# Editing a nanobody against a Bacillales divalent metal cation transporter

The target is a divalent metal cation (Fe/Co/Zn/Cd) transporter from Bacillales, possibly just one domain of it: METRLPVLLLHIDVLMEKTISPEKLKEYEELVFSVPEVKRIDRLRARAFGQYVMIDVRVGIPARLSVQEGHDISRKIKQIIMEQHNDVEEVLIHLNPWYEENNNEPMCLDQI

The starting binder is a nanobody: EVQLVESGGGLVQAGGSLRLSCVASGIIIEEYSFAWYRQPPGNERDWVATIIGGSASYADSVKGRFTVSRDNAKNTLYLQMNSLEPEDTATYYCWDIRNRIWGQGTLVTVSS

Backbone model:
Amino acid sequence: METRLPVLLLHIDVLMEKTISPEKLKEYEELVFSVPEVKRIDRLRARAFGQYVMIDVRVGIPARLSVQEGHDISRKIKQIIMEQHNDVEEVLIHLNPWYEENNNEPMCLDQI
Amino acid sequence: EVQLVESGGGLVQAGGSLRLSCVASGIIIEEYSFAWYRQPPGNERDWVATIIGGSASYADSVKGRFTVSRDNAKNTLYLQMNSLEPEDTATYYCWDIRNRIWGQGTLVTVSS
């Protein structure tokens, strides 16, 4: 079907951009959590374009880890996802610091 | 209280097979997701396999040789390891993804 249809009729992003199923998103989420240093997922988005998938994930890892350790964790996350899903072409990973709270309250002043 | 206990490790010749078990208590294994990790001597833990619901995924290094399964009646997770290679020598751990609980590990040694 070439360009004989109006562009507005083809506007529906659903027709041009595939939506990743909730079940698939949950699978990606659990793969990320299967990396023990991942303490929290702050964002996980996946987009399908034709035959490939792009994933954007933001995770909390212990704040005391070195830059090298964070880099290694990022590579592990990417490896685990891409080895299980050969249609995933890119995994963009953002690392956020995560602070373990014991008996202490957060540093929010209204809780002290 | 959730506990995981691995067993079934041992010494095996290259090309041989072993089945590892991970017996769970304090949870119903059918409702949870798990991963197998292994730690070769002197190295960090490496991902081996993940089971989420009824689906299992494998690292490329073990795909086709290892199979994860559940026995819900025995509340037990299995890792069937075939065509073992010396590079598979490691302590194997099961990991409860949701509760963040490791088993104590079981040693597998593959001799040439």

Both chains are numbered sequentially, without an antibody scheme. All structures and binding outcomes here are computed predictions, not laboratory measurements.

The site spans two target helices, one bearing Glu30, Phe33 and Ser34, the other Ile80, Glu83 and Gln84, plus the loop from Val35 to Val38. The binder's Ser33, Ile52 and Ile97 meet the first helix, and its Trp47 and Ser57 the second. Its Tyr37, Trp95 and Trp102 gather around target Pro36, while its Arg100 hydrogen-bonds to the nearby target backbone.

Every edit is in the binder. Each candidate is built from and compared with the reference, the best design so far.

## What comes of histidine in place of Ser57 and aspartate in place of Ala59?

The candidate is inferior by the score. In the reference, Ser57 of CDR2 hydrogen-bonds to target Gln84, while Ala59 has no lasting contact. The candidate cannot be placed reliably, so its contacts are unknown, but a histidine ring may fit poorly where a small hydroxyl serves.

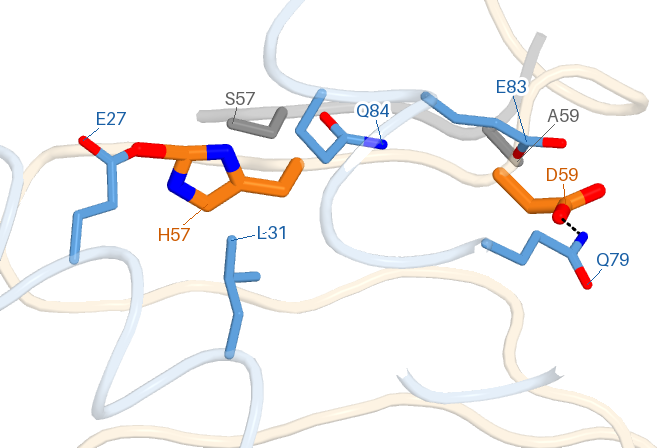
Histidine in place of Ser57 and aspartate in place of Ala59, with old side chains gray, new ones orange and target residues, including Glu83 and Gln84, blue. In every panel, a dashed line is a polar contact in that particular model; only those that persist from model to model count as bonds in the text.

## What about arginine in place of Ser57 and valine in place of Ala59?

The modelled interaction gets much weaker, and no dependable pose emerges. Arginine could in principle pair with a nearby target glutamate, but it may be too long for the spot where serine meets target Gln84.

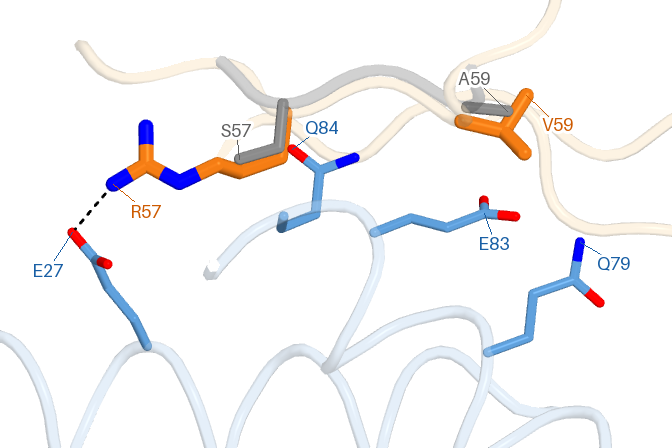
Arginine in place of Ser57 and valine in place of Ala59, with target Glu27, Glu83 and Gln84.

## How does the binder fare with histidine in place of Ser57 and glutamine in place of Arg100?

By the score, it is inferior. Arg100, in CDR3, hydrogen-bonds to the backbone of target Phe33, Val35, Pro36 and Val38. Shorter, neutral glutamine probably cannot span that stretch, though the pose is uncertain and His57 may share the blame.

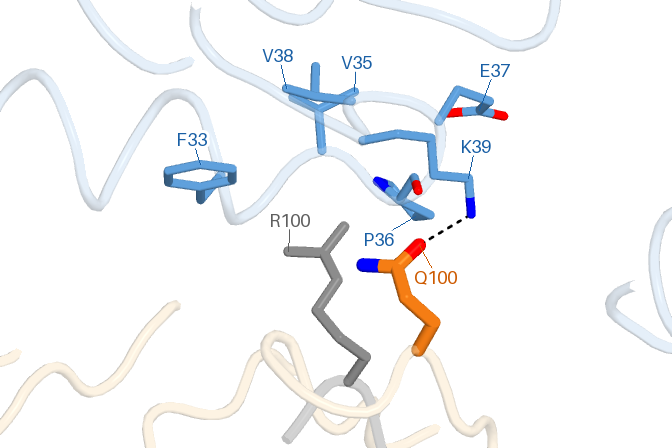
Glutamine in place of Arg100, with target Phe33 and Val35 through Lys39.

## What follows from histidine in place of Ser33 and valine in place of Arg100?

A far weaker modelled interaction follows. Ser33, in CDR1, gives up the hydroxyl that bonds to target Glu30, and valine's side chain has no donors for the target loop. Two polar anchors may thus go together, although the new arrangement is unresolved.

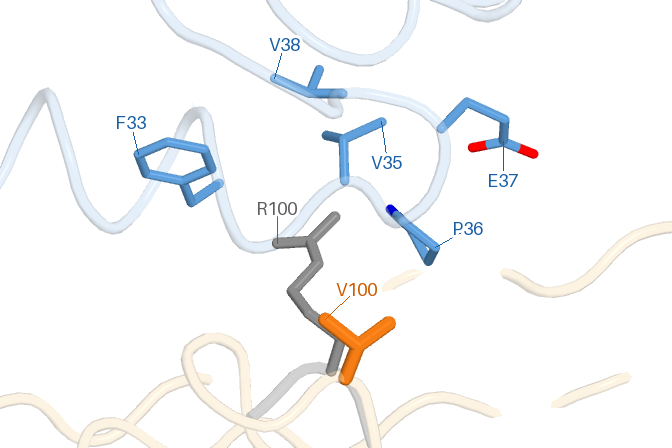
Valine in place of Arg100, overlaid on the reference pose by target Phe33, Pro36 and Val38.

## What happens with aspartate in place of Ser33, valine in place of Ile52 and tyrosine in place of Ile97?

This candidate is inferior by the score, and its position is unclear. Aspartate would put a negative charge beside target Glu30, against which binder Ile52 also rests. Valine shortens that side chain, while tyrosine may crowd target Phe33 and Ser34, where binder Ile97 lies.

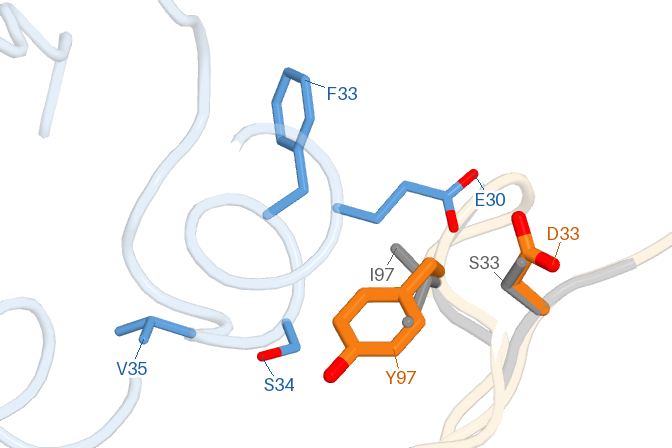
Tyrosine in place of Ile97 and aspartate in place of Ser33, overlaid on the reference pose by target Glu30, Phe33 and Ser34.

## What is the effect of arginine in place of Ile52 and serine in place of Arg100?

The modelled interaction weakens sharply. Arginine near target Glu30 looks complementary, but there is no trustworthy pose to support a salt bridge. Serine is probably too short to reproduce Arg100's bonds to the target backbone.

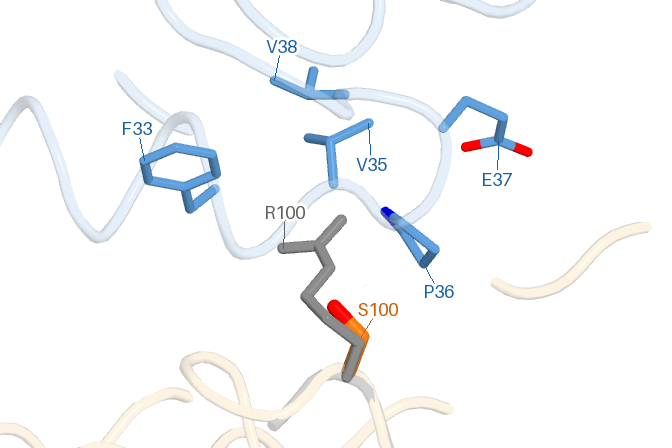
Serine in place of Arg100, superimposed on the reference pose with target Phe33, Val35 and Val38.

## How do threonine in place of Ser33 and leucine in place of Ile52 compare?

The pair is inferior by the score. Both original residues touch target Glu30, and both edits are conservative: threonine keeps a hydroxyl and leucine only moves a branch. Even so, the binder finds no settled position, which suggests that exact shape matters here.

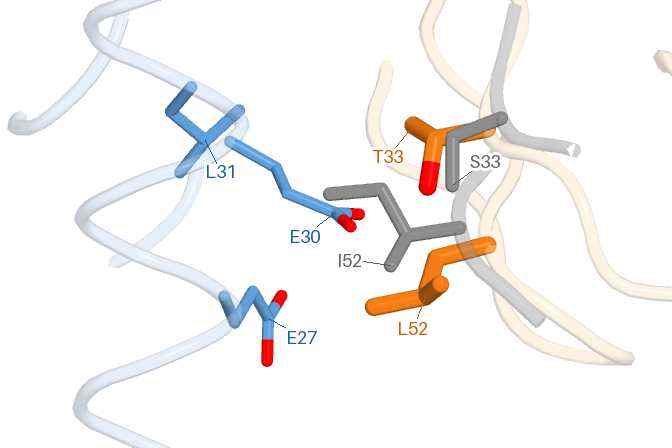
Leucine in place of Ile52 and threonine in place of Ser33, overlaid on the reference pose by target Glu27, Glu30 and Leu31.

## What do lysine in place of Ile52 and histidine in place of Ile97 do?

They make the modelled interaction much weaker. The isoleucines lie along the target's first helix, one at Glu30 and the other at Phe33 and Ser34. Polar replacements may sacrifice that packing, but the prediction is too uncertain to show their contacts.

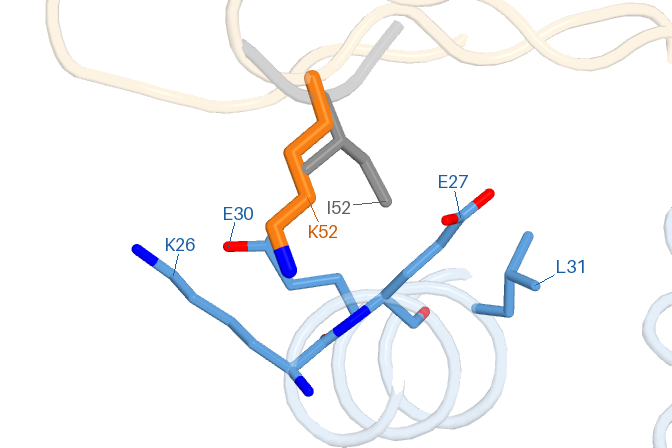
Lysine in place of Ile52, set on the reference pose with target Lys26, Glu27 and Glu30.

## Where do alanine in place of Ser33, tyrosine in place of Thr50 and phenylalanine in place of Arg100 lead?

They lead to a candidate far inferior by the score, with no reliable placement. Alanine and phenylalanine lack the groups that bond to target Glu30 and the loop. Binder Thr50 only grazes target Leu31, Ser34 and Gln84, yet there may be no room for tyrosine.

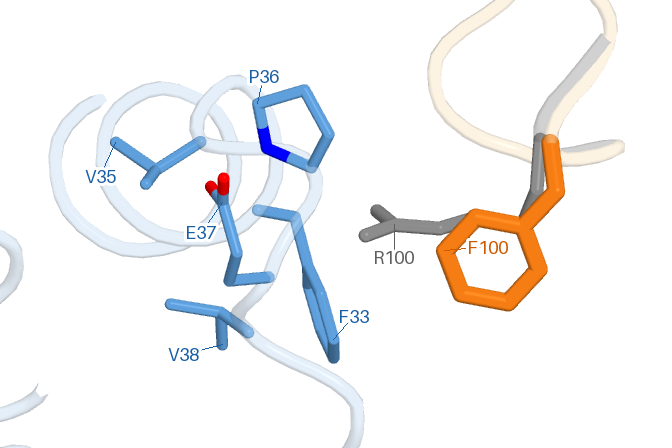
Phenylalanine in place of Arg100, overlaid on the reference pose by target Phe33, Pro36 and Val38.

## What about threonine in place of Ser57, proline in place of Ala59 and glycine in place of Arg100?

The modelled interaction gets weaker. Glycine removes the side chain that holds the target loop, threonine adds a branch near target Gln84, and proline constrains the binder's backbone. With the pose in doubt, any of these could contribute.

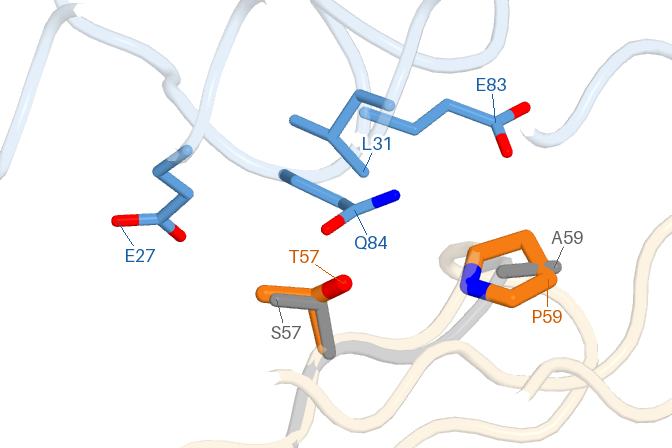
Threonine in place of Ser57 and proline in place of Ala59, superimposed on the reference pose with target Glu83 and Gln84.

## What comes of histidine in place of Tyr32, threonine in place of Ile52 and lysine in place of Ser55?

The candidate is far superior by the score and becomes the reference, carrying all three edits forward. Where Ser55 has no regular partner, Lys55 forms a salt bridge with target Glu27 and leans on target Gln84. Thr52 trades isoleucine's contact with target Glu30 for packing against target Leu31 and a hydrogen bond to Gln84. Binder position 32 makes no consistent contact before or after.

Elsewhere, binder Thr50 gains a backbone hydrogen bond to target Gln84, and binder Asp60 bonds to target Gln79. CDR2 seems to bridge the two helices better, but no single edit can take the credit.

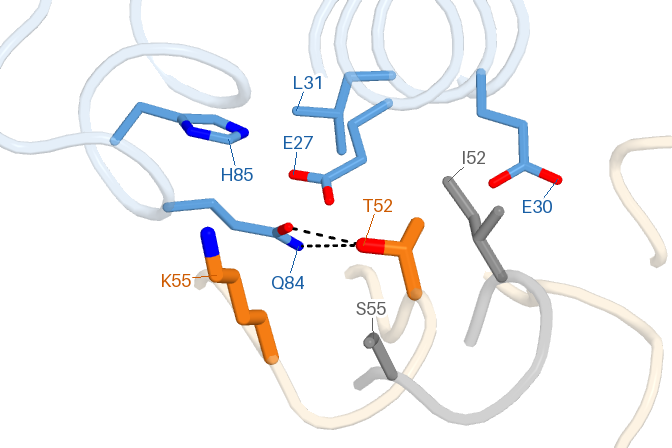
Threonine in place of Ile52 and lysine in place of Ser55, with target Glu27, Leu31 and Gln84.

## How does the binder fare with serine in place of Thr52, asparagine in place of Ala56 and asparagine in place of Ser57?

Its modelled interaction gets far weaker, and its pose becomes doubtful. In the reference, Thr52 and Ser57 hydrogen-bond to target Gln84, and Ala56 brushes it. Two larger amides may crowd this spot, while serine lacks threonine's methyl for packing against target Leu31.

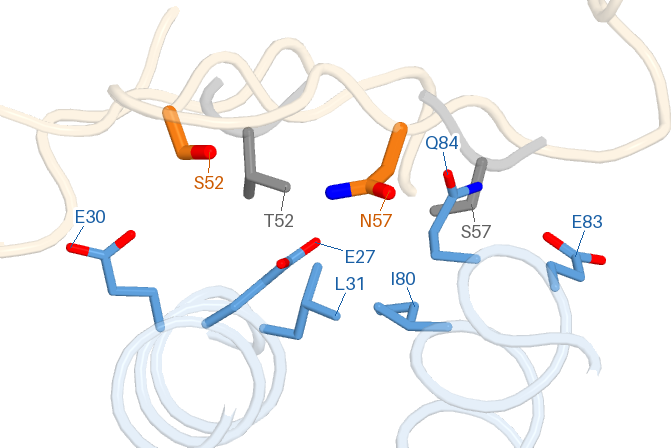
Asparagine in place of Ser57 and serine in place of Thr52, with target Leu31, Glu83 and Gln84.

## What happens with proline in place of Thr52, leucine in place of Ile97 and lysine in place of Arg100?

The result is far inferior by the score and cannot be positioned with confidence. Proline removes the hydroxyl that bonds to target Gln84, and leucine changes the shape facing target Phe33 and Ser34. Lysine keeps the charge but lacks arginine's broad array of donors, which may be what the target backbone needs.

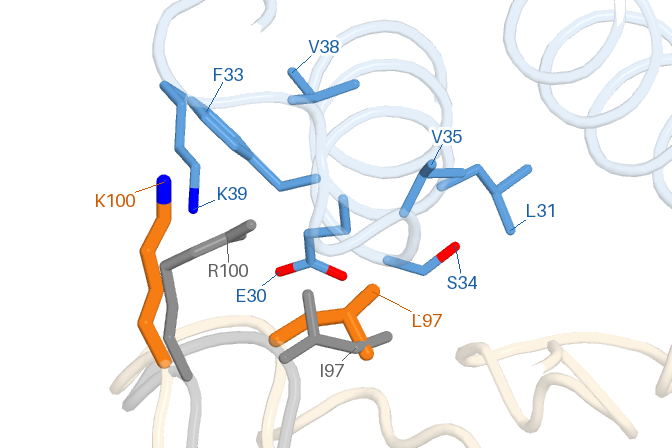
Lysine in place of Arg100 and leucine in place of Ile97, with target Phe33, Ser34 and Val38.

## What is the effect of tyrosine in place of Ser33, isoleucine in place of Thr50 and serine in place of Thr52?

The modelled interaction gets weaker. Tyr33 rests against target Glu30 without serine's hydrogen bond. Ile50 still meets target Ile80 but loses the backbone bond to target Gln84, while Ser52 keeps its own bond to Gln84 and loses target Leu31.

Binder Trp95 gains a bond to the backbone of target Ser34, but binder Asp60 loses its bond to target Gln79, and binder Arg100 nears the like charge of target Lys39. The losses appear to outweigh the gain.

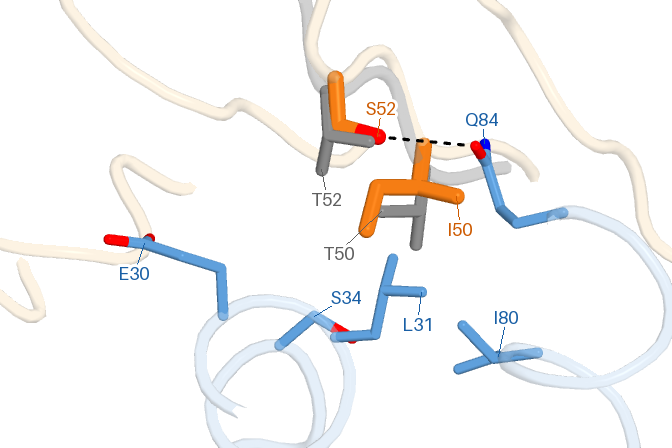
Isoleucine in place of Thr50 and serine in place of Thr52, with target Leu31, Ile80 and Gln84.

## What follows from leucine in place of Ser33, serine in place of Thr50 and glycine in place of Ala56?

By the score, this candidate is far inferior. Leucine's side chain cannot hydrogen-bond to target Glu30, serine offers target Ile80 less surface, and glycine may loosen CDR2. These explanations remain inferences, since no convincing pose results.

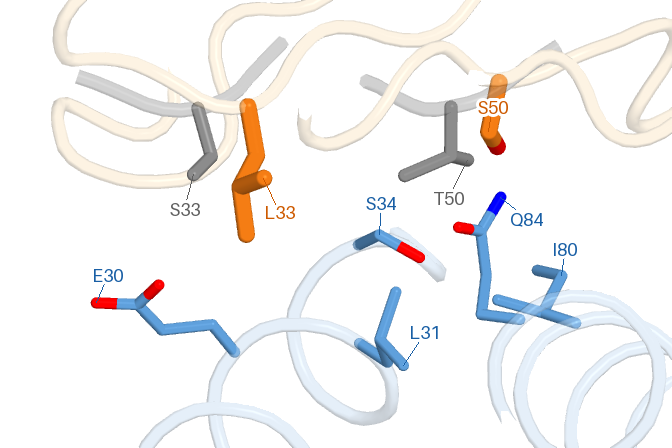
Serine in place of Thr50 and leucine in place of Ser33, with target Glu30, Ile80 and Gln84.

## What do isoleucine in place of Thr52 and glycine in place of Ser57 do?

They make the modelled interaction stronger, and both pass into the new reference. The restored Ile52 gives up the hydrogen bond to target Gln84 but lies across target Glu27, Glu30 and Leu31. Gly57 only skims target Glu83 and Gln84, losing serine's packing and hydrogen bond, and binder Asp60 loses its bond to target Gln79.

Broader packing may outweigh these losses, perhaps because glycine lets CDR2 settle differently, though neither edit is tested alone.

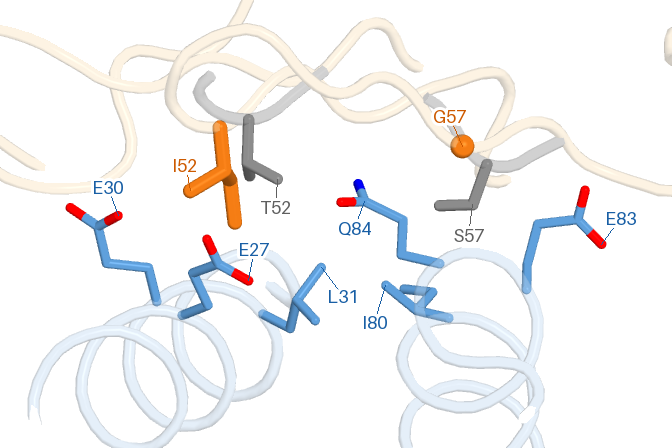
Isoleucine in place of Thr52 and glycine in place of Ser57, with target Glu27, Glu30, Leu31 and Gln84.

## How do valine in place of Ile97 and serine in place of Asn99 compare?

The candidate is about level by the score, so the reference stays. Val97 covers target Phe33 and Ser34 as isoleucine does, and binder position 99 has no persistent contact either way. The smaller branched side chain appears sufficient.

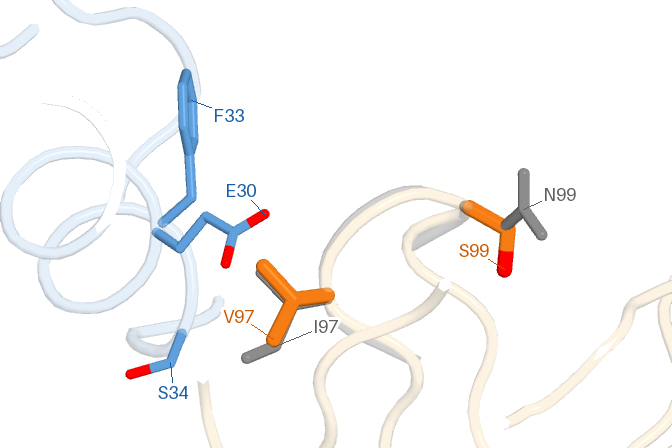
Valine in place of Ile97 and serine in place of Asn99, with target Glu30, Phe33 and Ser34.

## Which edits does the best design carry?

It has histidine in place of Tyr32, lysine in place of Ser55 and glycine in place of Ser57: EVQLVESGGGLVQAGGSLRLSCVASGIIIEEHSFAWYRQPPGNERDWVATIIGGKAGYADSVKGRFTVSRDNAKNTLYLQMNSLEPEDTATYYCWDIRNRIWGQGTLVTVSS

It is far superior to the start by the score, and its interface is predicted with moderate confidence. Binder Lys63 forms a salt bridge with target Glu83. None of the three edited residues is among its firm contacts, not even Lys55, so direct contacts do not fully explain the gain.

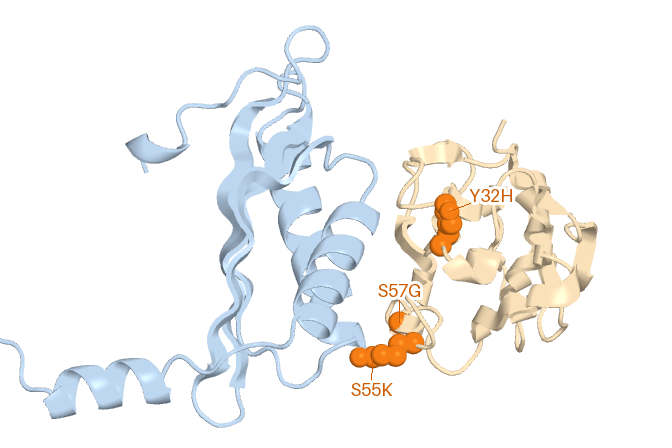
The whole final complex, with the target pale blue, the binder pale orange and side chains that differ from the start as orange spheres.

## What does this target want from a binder?

At the target loop, the predictions favor keeping binder Arg100 to donate backbone hydrogen bonds. The binder's aromatic Tyr37, Trp95 and Trp102 around target Pro36, and its Trp47 on the second helix, also carry the interface, though no edit tests them.

Along the helices, they favor binder Ser33 for its hydroxyl at target Glu30, Thr50 at target Gln84, and branched aliphatic side chains: isoleucine at binder position 52, and isoleucine or valine at 97. His32, Lys55 and a minimal residue at 57 are favored in combination.

They disfavor replacing the binder's Ser33, Thr50 or Arg100, enlarging its position 57, or putting a positive charge at its position 52. Each of these warnings rests on candidates with several edits at once.